# A nanobody against a TfoX N-terminal domain-containing protein

The starting design is a 119-residue nanobody whose three CDRs sit across strands, loops and a helix of a TfoX N-terminal domain-containing protein from Enterobacterales.

Target: MPVYDELTQYILDQIAPLGRFAVRRMFGCTALFHDGLMVLLIDPAGRLFLKTDADSLSRFTAAGCEPFTYTRRGADGTMKAVALSFYTLPDALLEDQEALIAWVRSAIDAAKRADHGKKRAARPPRPAAG

Starting binder: EVQLVESGGGLVQPGRSLTLSCAASGFTRSVSLMGWYRQAPGKQRELVAAIFEALTQYADSVKGRFTISRDNAKNSIYLQMNSLRPEDTALYYCARISYSSSGGEYLYWGQGTQVTVSS

Computed backbone of the complex, before any changes:
Amino acid sequence: MPVYDELTQYILDQIAPLGRFAVRRMFGCTALFHDGLMVLLIDPAGRLFLKTDADSLSRFTAAGCEPFTYTRRGADGTMKAVALSFYTLPDALLEDQEALIAWVRSAIDAAKRADHGKKRAARPPRPAAG
Amino acid sequence: EVQLVESGGGLVQPGRSLTLSCAASGFTRSVSLMGWYRQAPGKQRELVAAIFEALTQYADSVKGRFTISRDNAKNSIYLQMNSLRPEDTALYYCARISYSSSGGEYLYWGQGTQVTVSS
């Protein structure tokens, strides 16, 4: 059984009614995937971020949530701030399981809307080595 | 249908550069975790670089030498490989990366493009 830190395990326990999530350490964060789509990020400071899209964004901004941002070097060599389509989770949700589930469900739905691409290839994917 | 077509491989001398390209179709890249894998003879396939939106991650062995990037308008991802070494010799695959609920890693990828670094 993989061992997660206390916050990650708490979140997984609280959102278990939504189904199973895959957890990976990626990009310096803990990333949670639902049905192959990244829906939640936990940064090294323990801040949680949920996937948003145009349909869900106003709820986050109305709650004072902030985007996940980072600085990268642009093509012209200057440093640029770039925002992801992931926004902070209101802190109060950590104490309200039903609200937390509703907001994480909105992240799953946003990820699905963004991934309303076409049918996948008929060939099954190959398992990755190691 | 998901299609991933790699190109840009070849035979180069140590210290030279190559750019690999991957044309992707049949899925939405903005929420897809994509990456480059490589497999050398007698070795396990390894993740070289991954990209999600603008976030990137690299294997330690290539950090500082390789750069993954994405051009959503061209429906493509790239791997810029600088300061190539003989140990970079491998078949390189572009992949869409997925994780099952049991924690298994599943990939859609094409046939690969060969990179050979030799004097």

Numbering is sequential along each chain, and residues are the binder's unless marked as the target's. All structures and binding effects here are computed, not measured.

L33, F52 and L55 gather around target F27 and its hydrophobic neighbours, while Q57 hydrogen-bonds to its backbone. E53 hydrogen-bonds to target S85, and Y99 lies against target R24, M26 and F33. CDR1 also reaches target A114, and the end of CDR3 meets the target's C-terminal tail. Each variant is built on, and compared with, the best design so far, the incumbent.

## 1. V31->I and L55->R

Introduced into the starting design, V31->I and L55->R produce a large predicted loss in binding. Beforehand, V31 touches target A114 and D115, and L55 nestles among target F27, Y70 and L84. The variant has no reliable pose. A charge in that hydrophobic patch is a plausible cause, but the two mutations cannot be separated.

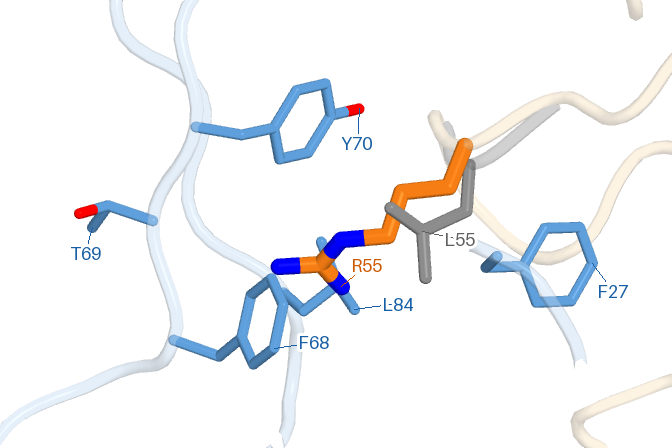
L55->R laid onto the earlier pose near target F27, Y70 and L84, with the old side chain gray, the new one orange and target residues blue. The close-ups each come from a single predicted structure, whose polar contacts are dashed; the text goes by what most predictions agree on, which may be fewer bonds.

## 2. L55->I, Q57->D and L107->P

With L55->I, Q57->D and L107->P, the binder is expected to bind more tightly, and all three carry forward. I55 keeps leucine's partners, while D57 retains the backbone bond to target F27 and adds contact with target M26. In CDR3, P107 lets go of target A128, and S98 gains a bond to the backbone of target G36. CDR1 loses some helix contacts. No mutation can take sole credit.

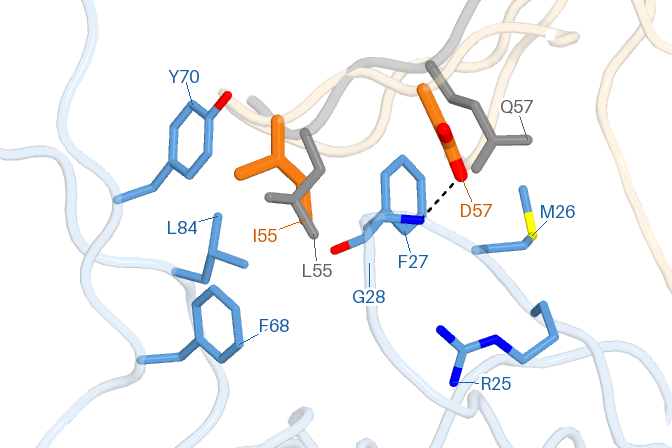
L55->I and Q57->D beside target M26, F27, Y70 and L84.

## 3. D57->V and Y106->V

For D57->V with Y106->V, the prediction is much weaker binding than the incumbent's. No dependable pose emerges. Y106 in CDR3 has no stable contact to lose, so suspicion falls on position 57, where a valine side chain cannot hydrogen-bond to the backbone of target F27.

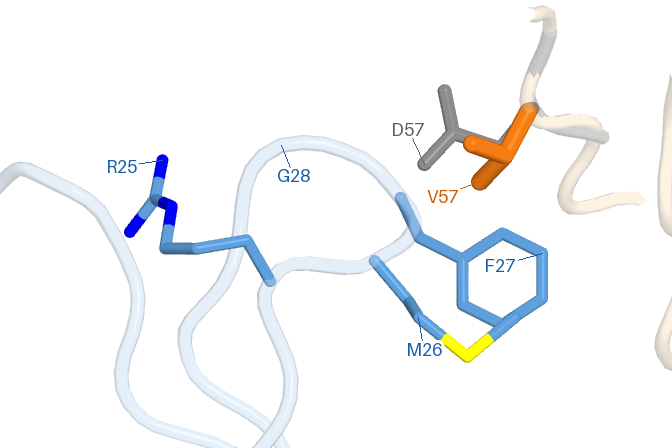
D57->V laid onto the earlier pose beside target R25, M26, F27 and G28.

## 4. L33->D, S98->D and Y108->H

Placed in the incumbent, L33->D, S98->D and Y108->H sharply reduce predicted binding. The original residues meet, respectively, the target's M26/F27/F33 cluster, G36 backbone and A121. The variant cannot be placed confidently, though burying a carboxylate at position 33 seems especially costly.

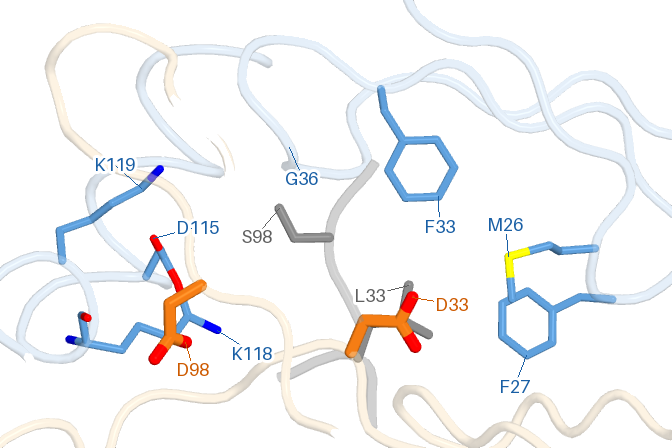
L33->D and S98->D laid onto the earlier pose near target M26, F27, F33 and G36.

## 5. V31->I and E53->F

With V31->I and E53->F, the binder is expected to bind far less tightly. V31 has no steady partner in the incumbent, whereas E53 bonds to both the backbone and side chain of target S85, which a phenyl ring cannot do. That explanation is tentative: there is no trustworthy pose, and V31->I also appears in variant 1.

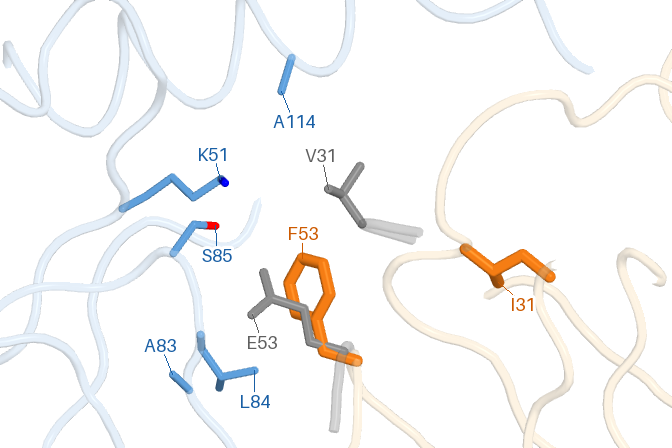
E53->F and V31->I with target K51, L84, S85 and A114.

## 6. I51->F and A54->D

The computed verdict on I51->F with A54->D is greatly weakened binding. In the incumbent's CDR2, I51 only grazes target F27, while A54 touches target V82 and bonds through its backbone to target R72. Added bulk or charge may distort the loop, but no reliable pose is available to show it.

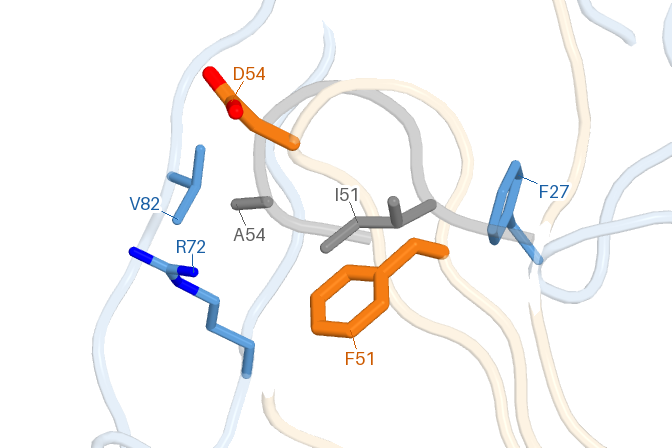
A54->D and I51->F with target F27, R72 and V82.

## 7. D57->E and S100->G

Introducing D57->E and S100->G produces a large loss in modelled binding. E57 keeps aspartate's contacts, and G100 still brushes target A22. However, the pose shifts, parting A50 from target F27 and breaking the bond from S98 to target G36. Either the longer acid or a more flexible CDR3 could be responsible.

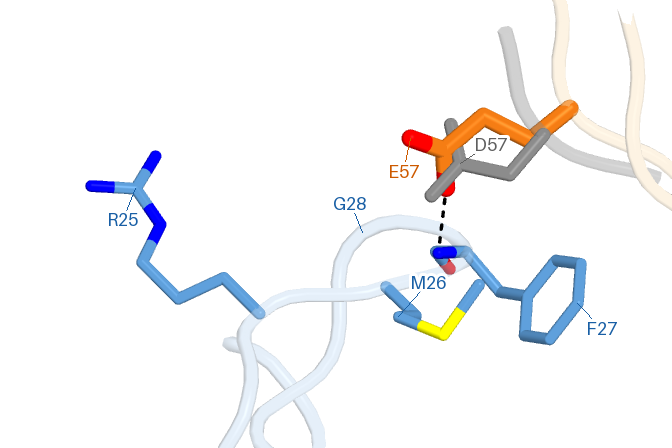
D57->E beside target R25, M26, F27 and G28.

## 8. F27->Y and Y99->R

With its own F27->Y and Y99->R, the binder is expected to hold much less tightly. Binder F27, in CDR1, has no steady contact, but Y99 rests on target R24, M26 and F33 and pairs backbones with target G36. Arginine would remove the ring and bring like charges together, a likely penalty, although the variant's pose is unresolved.

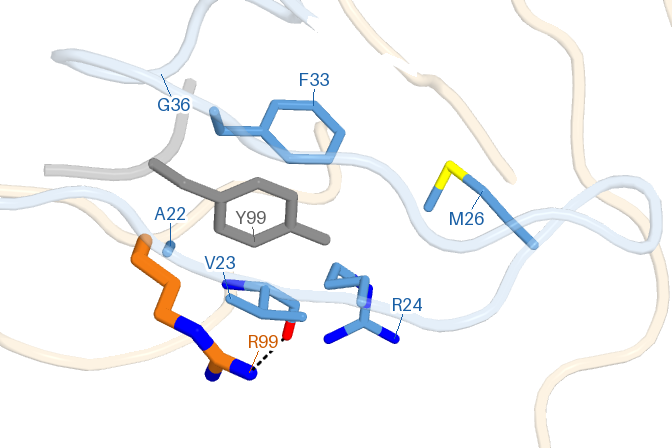
Y99->R with target R24, M26, F33 and G36.

## 9. L33->I, A54->V and Y106->F

For L33->I, A54->V and Y106->F, the prediction is weaker binding. I33 still meets target M26, F27 and F33, and F106 remains unengaged. V54 keeps target V82 but loses the backbone bond to target R72, and the pose moves. The two new beta-branched side chains may fit less comfortably.

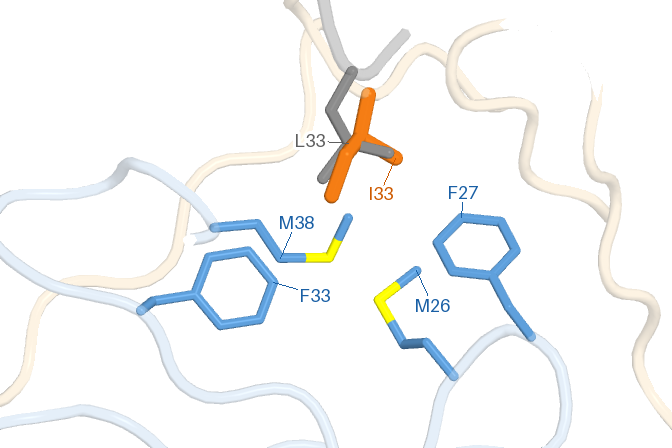
L33->I among target M26, F27, F33 and M38.

## 10. E53->Q

On its own, E53->Q produces a large predicted loss in binding. Q53 still touches target L84 and makes both bonds to target S85, so the contacts do not explain the result. Since the shape barely changes, the negative charge probably matters, perhaps through stronger hydrogen bonds or attraction to nearby target K51.

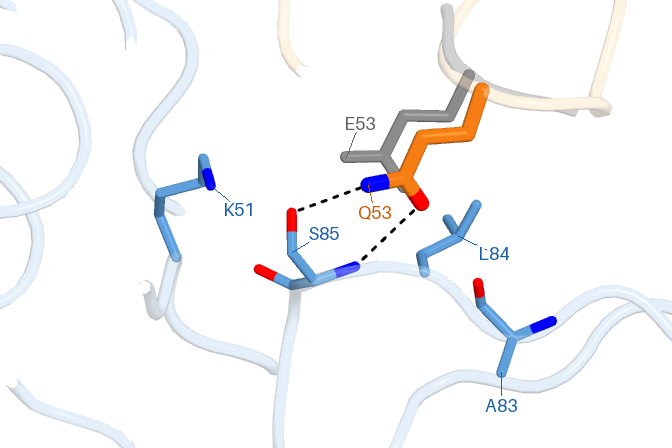
E53->Q with target K51, A83, L84 and S85.

## 11. F52->L

With F52->L, the binder is expected to bind more tightly, making this the new incumbent. Leucine keeps the ring's contacts with target F27, M38 and F86, and L33 now reaches target M38 too. A smaller hydrophobic side chain may settle more easily between the target's aromatics.

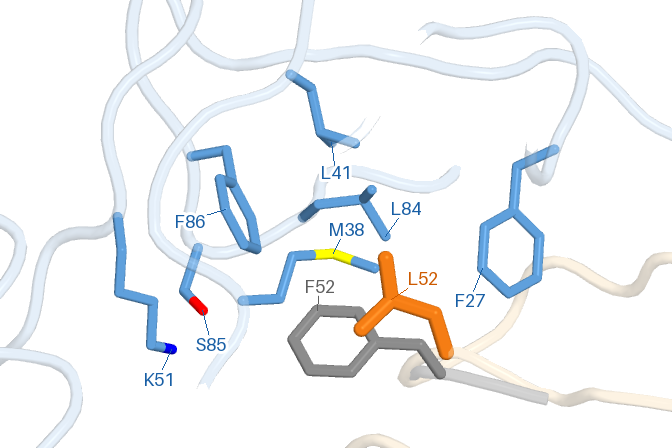
F52->L among target F27, M38, L84 and F86.

## 12. A50->Y and Y99->M

A50->Y with Y99->M is computed to weaken binding greatly. In CDR2, Y50 adds target M26 to alanine's contact with target F27, while M99 preserves tyrosine's partners. The pose shifts, and L33 trades target M38 for M26. Despite new contacts elsewhere, crowding at 50 or loss of the ring at 99 may spoil the fit.

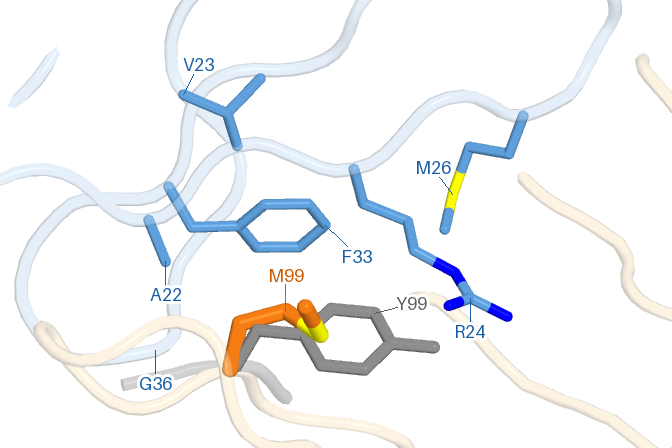
Y99->M with target R24, M26, F33 and G36.

## 13. V31->N, Y99->W and S100->Y

Added to the incumbent, V31->N, Y99->W and S100->Y lower predicted binding. N31 skims target K51, W99 keeps target R24, F33 and G36, and Y100 lies against target D35 and G36. Meanwhile, L52 loses target F86 and L33 exchanges target M38 for M26. The larger rings may fit less well, but the contacts leave the cause open.

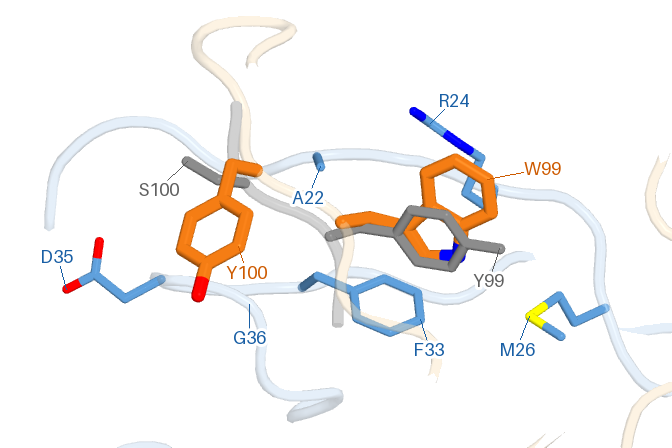
Y99->W and S100->Y with target R24, F33, D35 and G36.

## 14. I55->L and P107->N

With I55->L and P107->N, the binder is expected to bind about as tightly, so the incumbent stays. L55 adds contact with target F68 and a backbone bond to target Y70, while position 107 remains unengaged. Losses elsewhere, including the bond from Y99 to target G36, may offset those gains.

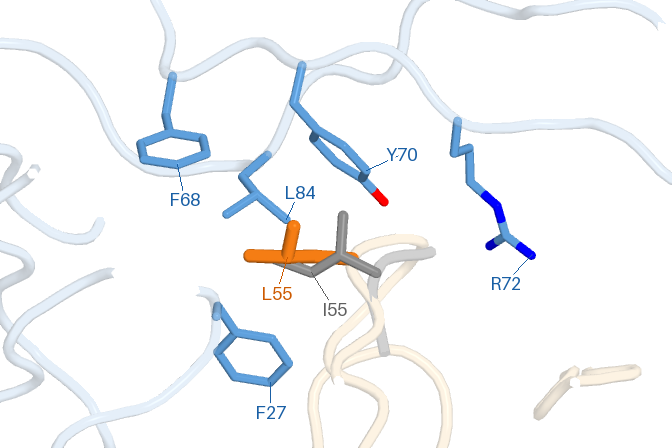
I55->L among target F27, F68, Y70 and L84.

## 15. R29->F and I55->L

For R29->F with I55->L, the prediction is improved binding, and both are kept. L55 again gains target F68 and the bond to target Y70, and this time Y99 keeps its backbone bond. In CDR1, R29 only brushes target R113 and H116, and F29 has no steady partner. The pose shifts and V31 meets target A114, so any benefit from F29 is probably indirect.

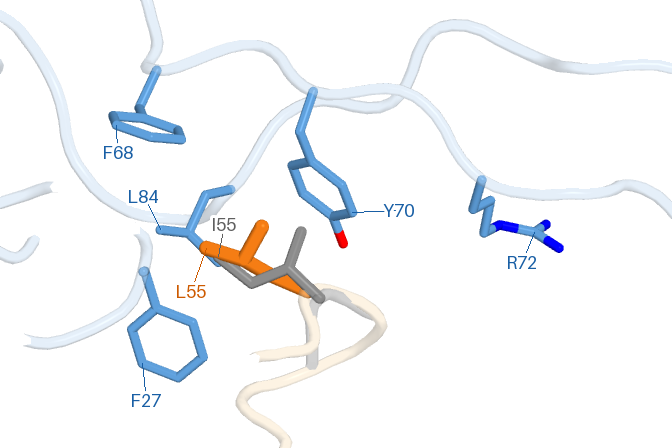
I55->L with target F27, F68, Y70, R72 and L84.

## What this target wants

Variant 15 is the best overall, with a confidently modelled interface and far better predicted binding than the start. It differs by R29->F, F52->L, Q57->D and L107->P.

Final binder: EVQLVESGGGLVQPGRSLTLSCAASGFTFSVSLMGWYRQAPGKQRELVAAILEALTDYADSVKGRFTISRDNAKNSIYLQMNSLRPEDTALYYCARISYSSSGGEYPYWGQGTQVTVSS

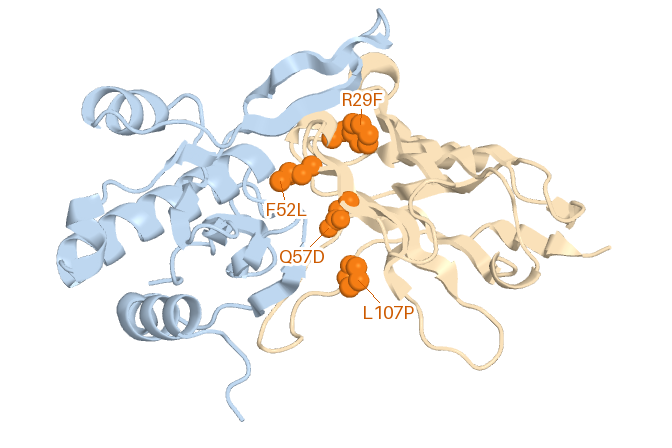
The final complex, with the target pale blue, the binder pale orange and side chains that differ from the start as orange spheres.

The predictions favor compact hydrophobic side chains around target F27: leucine at 33 and 52, alanine at 50, and leucine or isoleucine at 55. Two acids border this patch, E53 at target S85 and D57 at the backbone of target F27. Tyrosine at 99 suits target R24 and F33. In the final model, S98 and Y99 also bond to target G36, A54 and L55 bond to target Y70, and R96 forms a salt bridge with target D115.

The predictions disfavor charge at 33, 54, 55 or 99, bulk at 50 or 51, neutralizing E53, and valine or glutamate at 57. Only the preferences at 52 and 53 rest on single mutations, and the others are inferred from combinations. Across the series, modelled binding appears to depend more on fit and well-placed charge than on added contacts.